Biochemist: The target is a Streptomyces deaminase: MLAVDVPESRLSRPGWMQAALRQASRSGCRYPMGAVLVHGNRILAAAPNKRRNAPSVDFRNSTFHAEVATLRRARRTEGATMYVARVDARLRPAMARPCRRCQQALWEAGVQRVFYTDRSGAVQGMAIVHGP

The starting design is a 68-residue minibinder: HIREILFFPINEKGKVVFPRMIIDGDNTTIKIPKSLSKKDRKKMIKFMKKFARKRGQTNITVEDDDEQ

Modelled complex:
């Protein structure tokens, strides 16, 4: 229910997505991604995805996804909004829709909304409904 | 800006999948995982339709979610 009552001025804020893009540009991974967790006007945590010993498998469980890395750094996640970005080889925004495992982690953490870069570089929004 | 809404997840053969609502202008599509029992499907559709009506959506379509 909270997702439908969010003031429009807090959705898809360019500053938070720019921070997520900055995190993505700092990643050393083959598919650089970055995330920023926000509540109100505060950044709770931010992280890029991380390379593992076998970076060729970084699109699945062998990489530390930016969403999960960010959630692990935050002391509190309930009620927050996540901004997720990916960059291509020319550092332009690319598709960053959270995968199902990240969707599960976001739901378990009580995250209410996710904004992510899509294939065109636009920002798309995903709401997560939590129980009564 | 919000175009996709994830609802309570279900366990589908060891993986978590979300019933979801897709908003495209005045059109709302409810996508339900195929693995739900007939009883659980009915309950979930009822809940999601109520959610959509509170959000002011009037054109609601229900379909199976082939994405599993």
């Amino acid at each position: 229910m909270l997702a439908v009552d969010v003031p429009e001025s807090r959705l898809s804020r360019p500053g938070w997505m720019q921070a997520a893009l900055r995190q993505a540009s700092r990643s050393g991974c083959r598919y650089p991604m970055g995330a920023v967790l926000v509540h109100g006007n505060r950044i709770l945590a931010a992280a890029p995805n991380k390379r593992r010993n076998a970076p060729s498998v970084d699109f699945r469980n062998s990489t530390f996804h930016a969403e999960v890395a960010t959630l692990r750094r935050a002391r509190r996640t309930e009620g927050a909004t996540m901004y997720v970005a990916r960059v291509d080889a020319r550092l332009r925004p690319a598709m960053a829709r959270p995968c199902r495992r990240c969707q599960q982690a976001l739901w378990e953490a009580g995250v209410q909304r996710v904004f992510y870069t899509d294939r065109s570089g636009a920002v798309q929004g995903m709401a997560i409904v939590h129980g009564p | 800006h919000i175009r996709e809404i994830l609802f309570f997840p279900i366990n589908e053969k060891g993986k978590v999948v979300f019933p979801r609502m897709i908003i495209d202008g005045d059109n709302t599509t409810i996508k339900i995982p195929k693995s739900l029992s007939k009883k659980d499907r009915k309950k979930m559709i009822k809940f999601m339709k109520k959610f959509a009506r509170k959000r002011g959506q009037t054109n609601i379509t229900v379909e199976d979610d082939d994405e599993q």

Where do they meet?

Structural biologist: The binder's first strand pairs with the target's backbone from G125 to V129. Its second strand faces a target helix bearing R100, Q103, Q104 and W107, with R97 nearby. Every structure and binding effect here is computed, not measured.

Biochemist: The first mutant has H to N at position 1, F to L at 18 and K to A at 54. H1 hydrogen-bonds to target G125 through its backbone, F18 rests on Q103, Q104 and W107, and K54 on M1. Do the predictions make it a priority?

Structural biologist: No, predicted binding falls sharply, and no reliable pose emerges. Leucine may cover the helix less well, but the substitutions can't be separated.

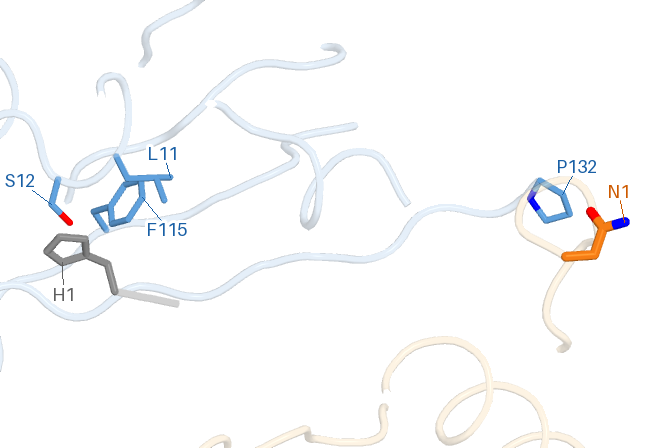
H1N overlaid on the earlier pose near target L11, S12, F115 and P132, with the old side chain gray, the new orange and target residues blue. Only one of the repeated predictions is pictured each time, with dashes for its possible hydrogen bonds; some don't hold up in repeat predictions, and the text doesn't count them.

Biochemist: Next, P to Q at 9 and Q to Y at 57. P9 lies against target W107; Q57 has no stable contact. Which way does predicted affinity move?

Structural biologist: Downward. Q9 leaves W107, Y57 grazes V4, and binder F8 trades V129 and H130 for W107. That rearrangement may be the cost.

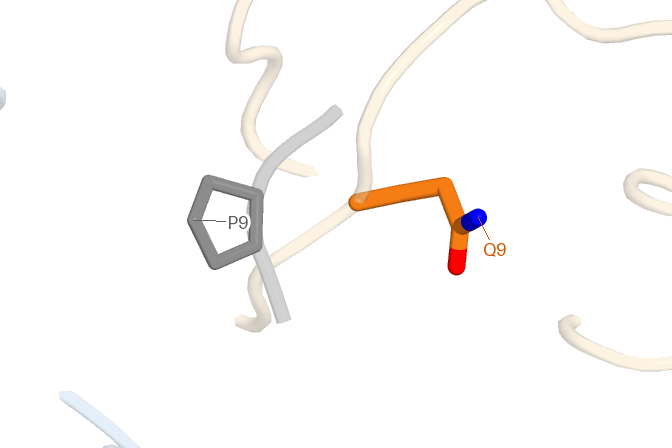
P9Q, with the old binder overlaid on the new pose and no target residue close enough to draw.

Biochemist: Take F to K at 47 and R to Q at 55. F47 has no lasting contact, and R55 brushes target V4. Is this a poorer binder in the model?

Structural biologist: No, about equivalent, so the starting design remains the incumbent. K47 skims G131 and P132, and Q55 skims L2 and V4, probably too lightly to matter.

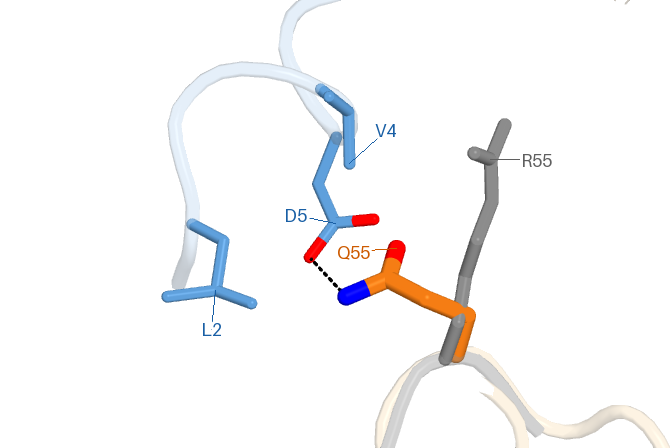
R55Q beside target L2, V4 and D5.

Biochemist: Do I to Y at 10, T to I at 29 and Q to Y at 57 leave predicted binding intact? None of the old residues holds the target.

Structural biologist: Yes, and they improve it, making this the incumbent. The new residues make no steady contact either, so the contacts don't explain the gain.

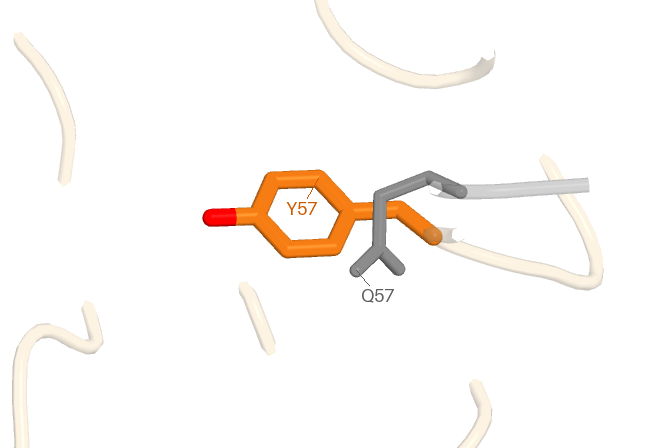
Q57Y, with no target residue close enough to draw.

Biochemist: Now H to L at 1, F to Y at 7 and F to L at 18. The originals meet target G125, V129 and the helix, respectively. Bad news for modelled binding?

Structural biologist: Yes, very bad, with no trustworthy pose. Altering both the strand and helix contacts may be too much.

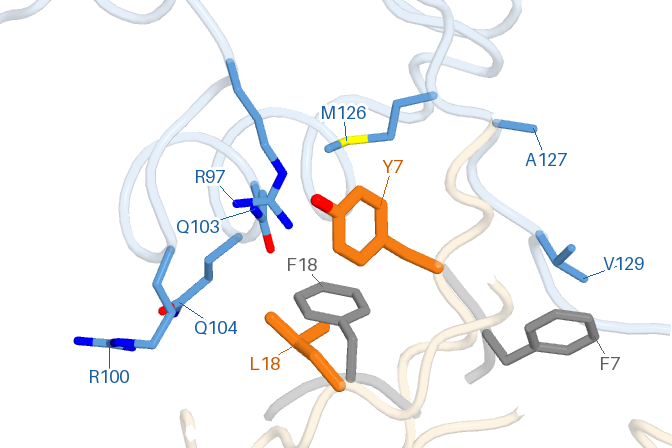
F7Y and F18L overlaid on the earlier pose near target R97, R100, Q103, Q104 and V129.

Biochemist: F7 sits on target V129, and E67 grazes R97. Do F to G at 7 and E to D at 67 improve computed affinity?

Structural biologist: No, it drops steeply, and the placement is uncertain. Glycine removes a hydrophobic contact and favors strands poorly, so I suspect it more than the conservative aspartate.

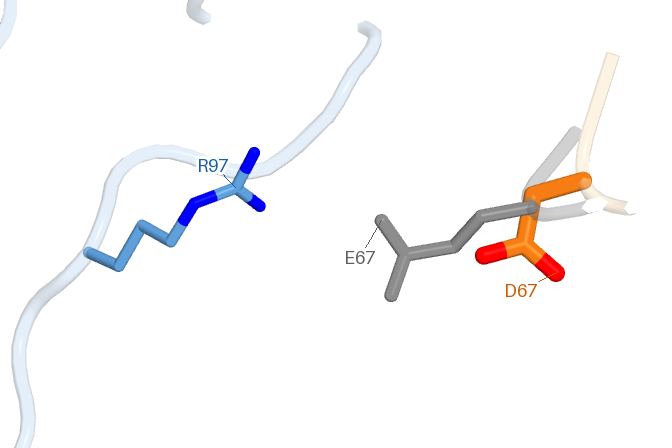
E67D overlaid on the earlier pose near target R97.

Biochemist: Should I prioritize E to N at 4 with E to F at 67? Besides E67's light touch, target R97 has a salt bridge with E4, whose backbone pairs with G125 and A127.

Structural biologist: No, predicted binding falls a long way. N4 keeps the backbone bonds and F67 settles on R100, but the salt bridge goes. Removing acids beside these arginines is the likely problem.

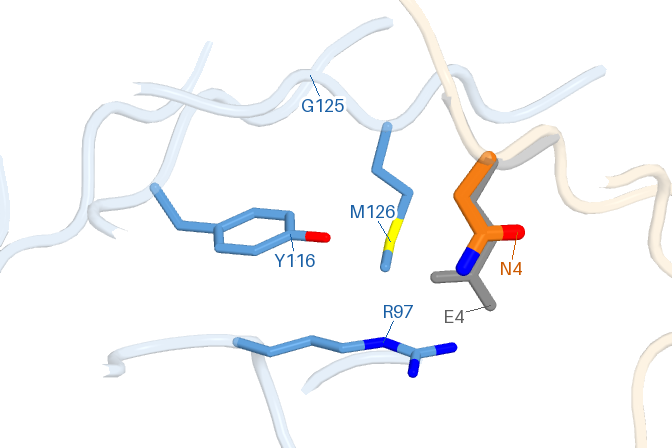
E4N among target R97, Y116, G125 and M126.

Biochemist: Consider I to Y at 2 and L to Y at 6. I2 lies on target F115, G125 and A127. L6 nestles among Q103, M126 and I128, its backbone bonded to A127 and V129. Where does computed affinity go?

Structural biologist: Far downward, without a dependable pose. Tyrosine may be too bulky at either site, disturbing the strand pairing.

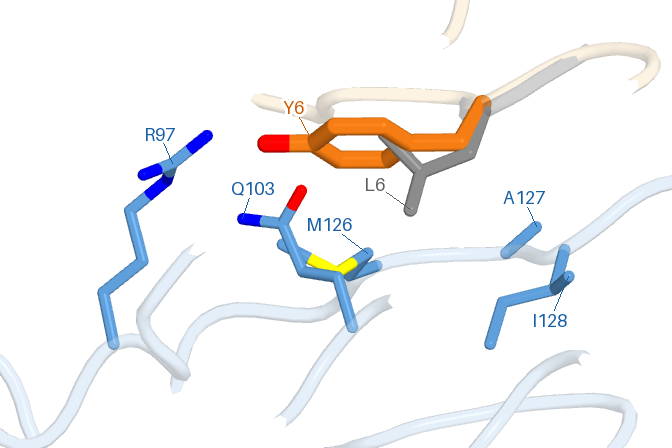
L6Y overlaid on the earlier pose near target Q103, M126 and I128.

Biochemist: P9 and F18 both touch target W107, and F18 also Q103 and Q104. Is the mutant with P to A at 9 and F to L at 18 a poorer binder?

Structural biologist: Yes, it is predicted to be poorer. A9 loses contact and L18 keeps only Q103. Binder F8 reaches W107, apparently without making up for the smaller side chains.

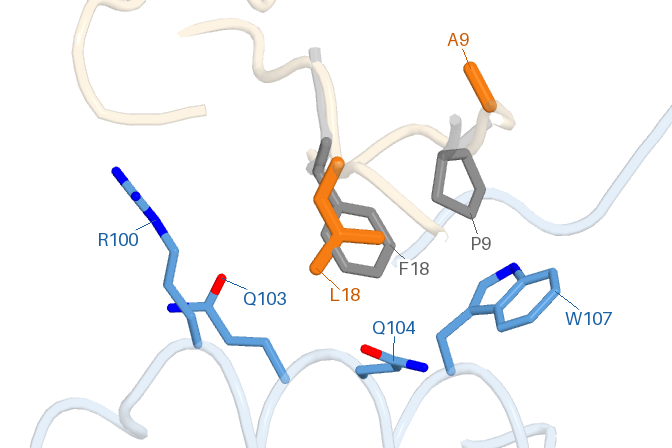
F18L and P9A near target R100, Q103, Q104 and W107.

Biochemist: Does modelled binding survive I to L at 5, which touches target A127, and F to W at 18, against the helix?

Structural biologist: No, it is badly impaired. L5 adds V129, while W18 hydrogen-bonds to Q103 and keeps W107 but loses Q104. The larger ring may fit awkwardly, though the contacts hardly explain such a fall.

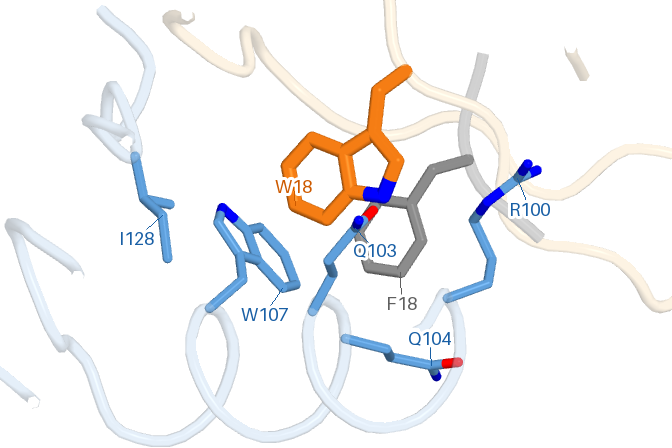
F18W beside target R100, Q103, Q104, W107 and I128.

Biochemist: Then R to G at 3 and Q to M at 68. R3's backbone bonds to target G125, and Q68 brushes R100. Bad news in the predictions?

Structural biologist: Neither good nor bad, so the incumbent stands. G3 only skims P7 and G125, binder H1 loses its G125 bond, and M68 still brushes R100. Both tips seem forgiving.

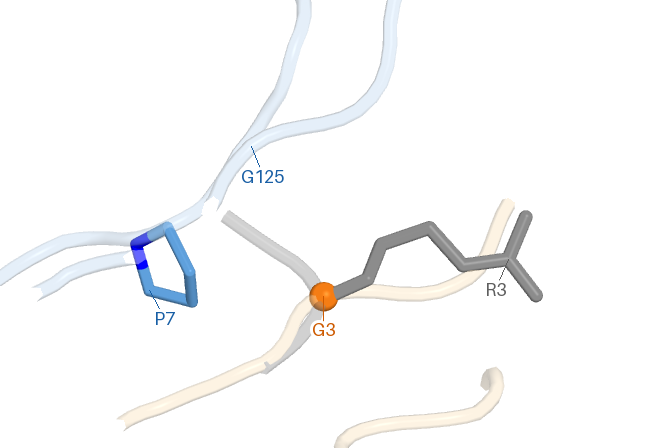
R3G near target P7 and G125, with the old binder overlaid on the new pose.

Biochemist: Does L to Y at 6 with F to L at 18 raise predicted affinity? Both originals touch target Q103, with L6 also on the strand and F18 on Q104 and W107.

Structural biologist: No, it plunges, and no credible pose remains. L18 retained a pose alongside A9, whereas both Y6 mutants lack one, suggesting crowding at position 6.

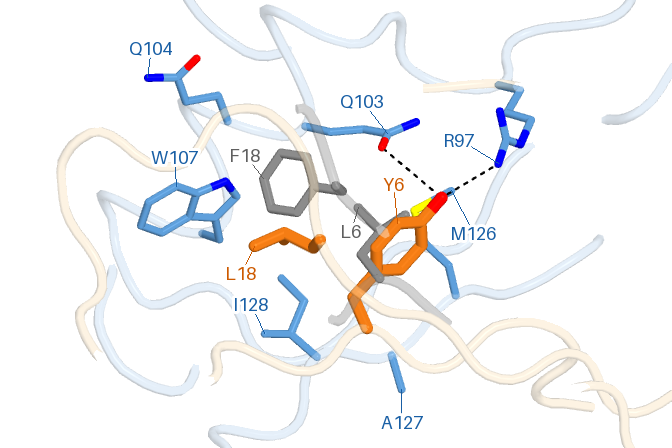
L6Y and F18L near target Q103, Q104, W107, M126 and I128.

Biochemist: V16 touches target Q104, and E67 grazes R97. Is V to L at 16 with E to R at 67 worth prioritizing?

Structural biologist: Not particularly; predicted binding is about unchanged. L16 extends to W107, while R67 puts positive charge near R97. These may cancel, or both matter little.

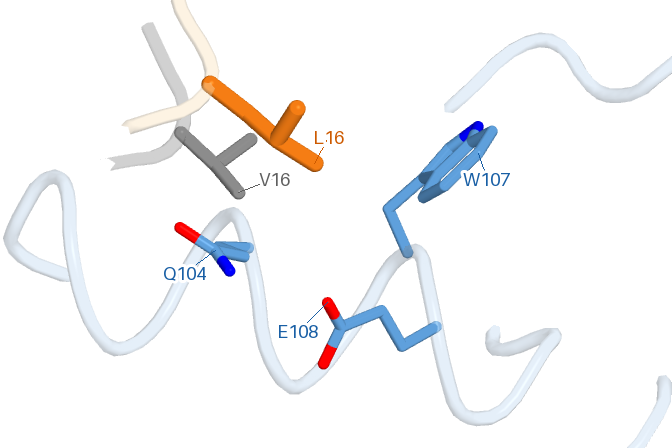
V16L beside target Q104, W107 and E108.

Biochemist: Which way does modelled affinity move with I to F at 5 and P to W at 9, whose partners are target A127 and W107?

Structural biologist: It stays about put, so neither is kept. F5 adds V129 and W9 makes no steady contact. Binder F8 and V16 pick up W107, perhaps compensating.

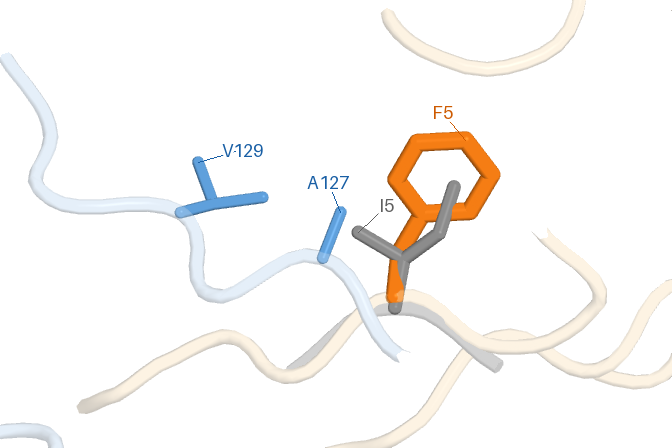
I5F beside target A127 and V129.

Biochemist: F to K at 47 and R to Q at 55 return, on an incumbent where neither original holds the target. A poorer binder by prediction?

Structural biologist: No, a better one, and the new incumbent. K47 skims target P132, Q55 skims D5, and binder F8 gains W107. Such small changes explain little, but the pair's effect seems to depend on background.

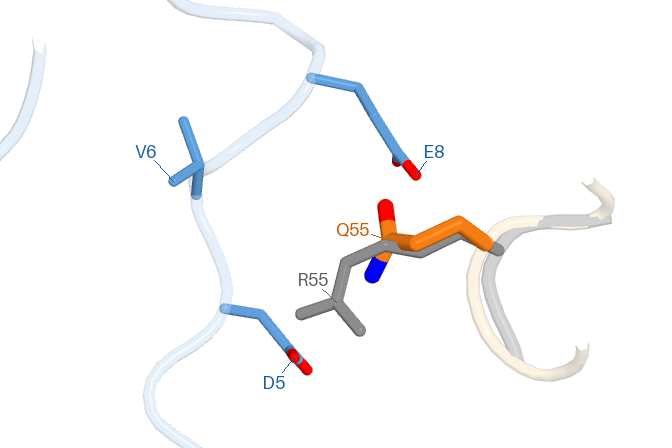
R55Q near target D5, V6 and E8, with the old binder overlaid on the new pose.

Biochemist: Do P to Q at 9 and L to E at 36 leave computed binding intact? P9 touches target W107; L36 has no stable contact.

Structural biologist: No, they impair it. Neither new residue holds the target, and binder F8 loses G131 while V16 loses Q104. Looser packing around the helix may contribute.

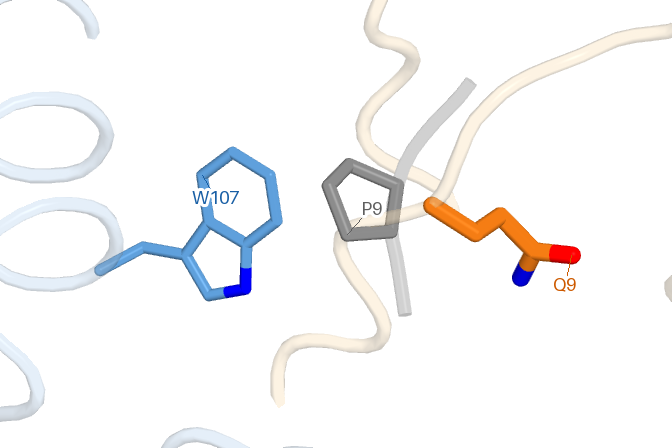
P9Q near target W107.

Biochemist: Now P to Q at 9, the W107 contact, comes with P to G at 19, which has no steady target partner. Bad news for predicted binding?

Structural biologist: No, good news, and it becomes the incumbent. Q9 grazes W107, and G19 makes no steady contact. Binder F8 takes over Q103 from F18, while I2 and E4 gain M126. Replacing both prolines may let the strands resettle; Q9's other mutants fared worse, so it can't simply take the credit.

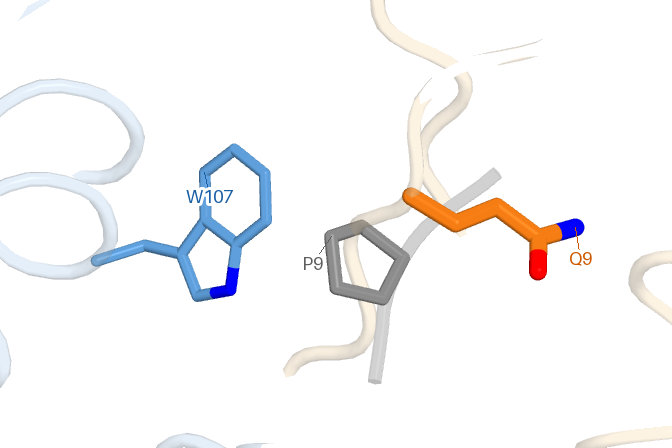
P9Q beside target W107.

Biochemist: F8 now covers target Q103, Q104 and W107, and F18 lies on R100. Do F to W at 8 and F to I at 18 improve modelled affinity?

Structural biologist: No, it drops heavily. W8 adds R100 and I18 retains it, but binder L6 loses I128, and I2 and E4 lose M126. The larger ring may pry the strand away, though I18 could share the blame.

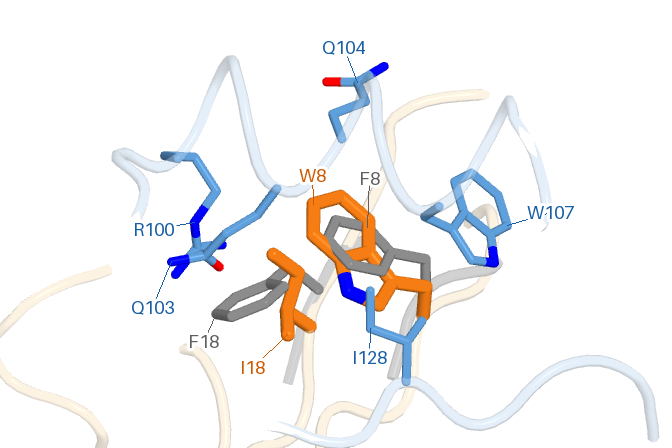
F8W and F18I near target R100, Q103, Q104, W107 and I128.

Biochemist: Should I prioritize I to E at 5 with R to M at 20? I5 touches target A127, and R20 sits near the like-charged R97.

Structural biologist: No, predicted binding falls sharply, and the pose shifts. M20 grazes R97 and R100. E5 salt-bridges R97 and pairs with G125 and A127, as E4 did originally, while binder I2 loses F115. The strand seems to slip out of register.

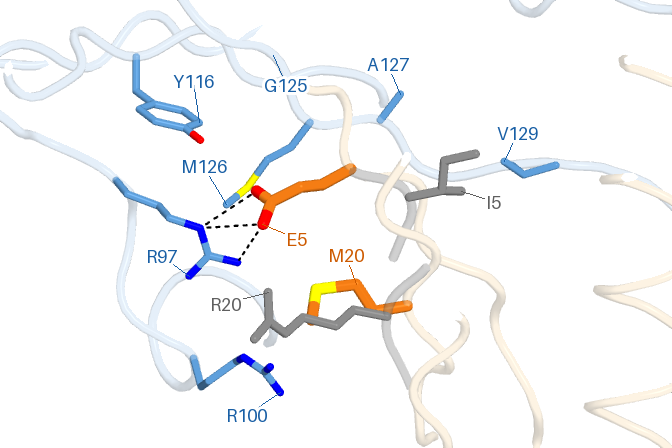
I5E and R20M near target R97, R100, G125, M126 and A127.

Biochemist: Which design is best overall?

Structural biologist: The one carrying Q9, Y10, G19, I29, K47, Q55 and Y57, predicted to bind far better than the start, with a confidently modelled interface: HIREILFFQYNEKGKVVFGRMIIDGDNTIIKIPKSLSKKDRKKMIKKMKKFARKQGYTNITVEDDDEQ

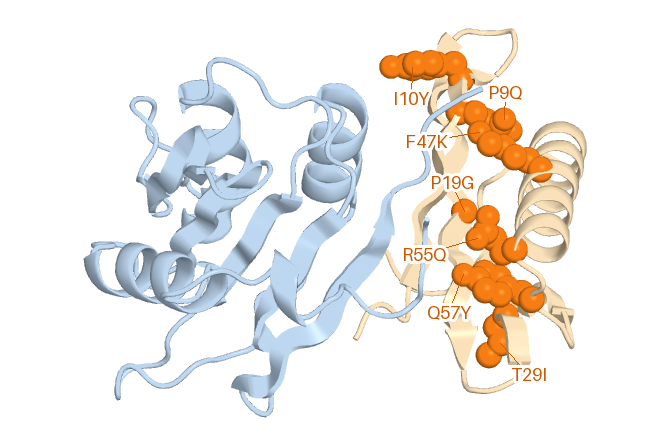
The final complex, target pale blue and binder pale orange, with side chains that differ from the start as orange spheres.

Biochemist: So what does this target want?

Structural biologist: The predictions favor a strand paired in register with target G125 to V129. It carries binder I2 on F115, a hydrophobic residue at 5 over A127, leucine at 6 against M126 and I128, and phenylalanine at 7 on V129. On the target helix they favor aromatics: binder F8 across Q103, Q104 and W107, F18 on R100, and Y10, which ends up against W107 and hydrogen-bonded to E108. Acids suit the arginines, with binder E4 bridging R97, joined in the final model by E67, and D65 bridging R100.

They disfavor mutants with an uncharged residue at 4, an acid at 5, tyrosine at 6, glycine at 7, tryptophan at 8, or a replacement for F18. Since substitutions always came together, each of those warnings is an inference.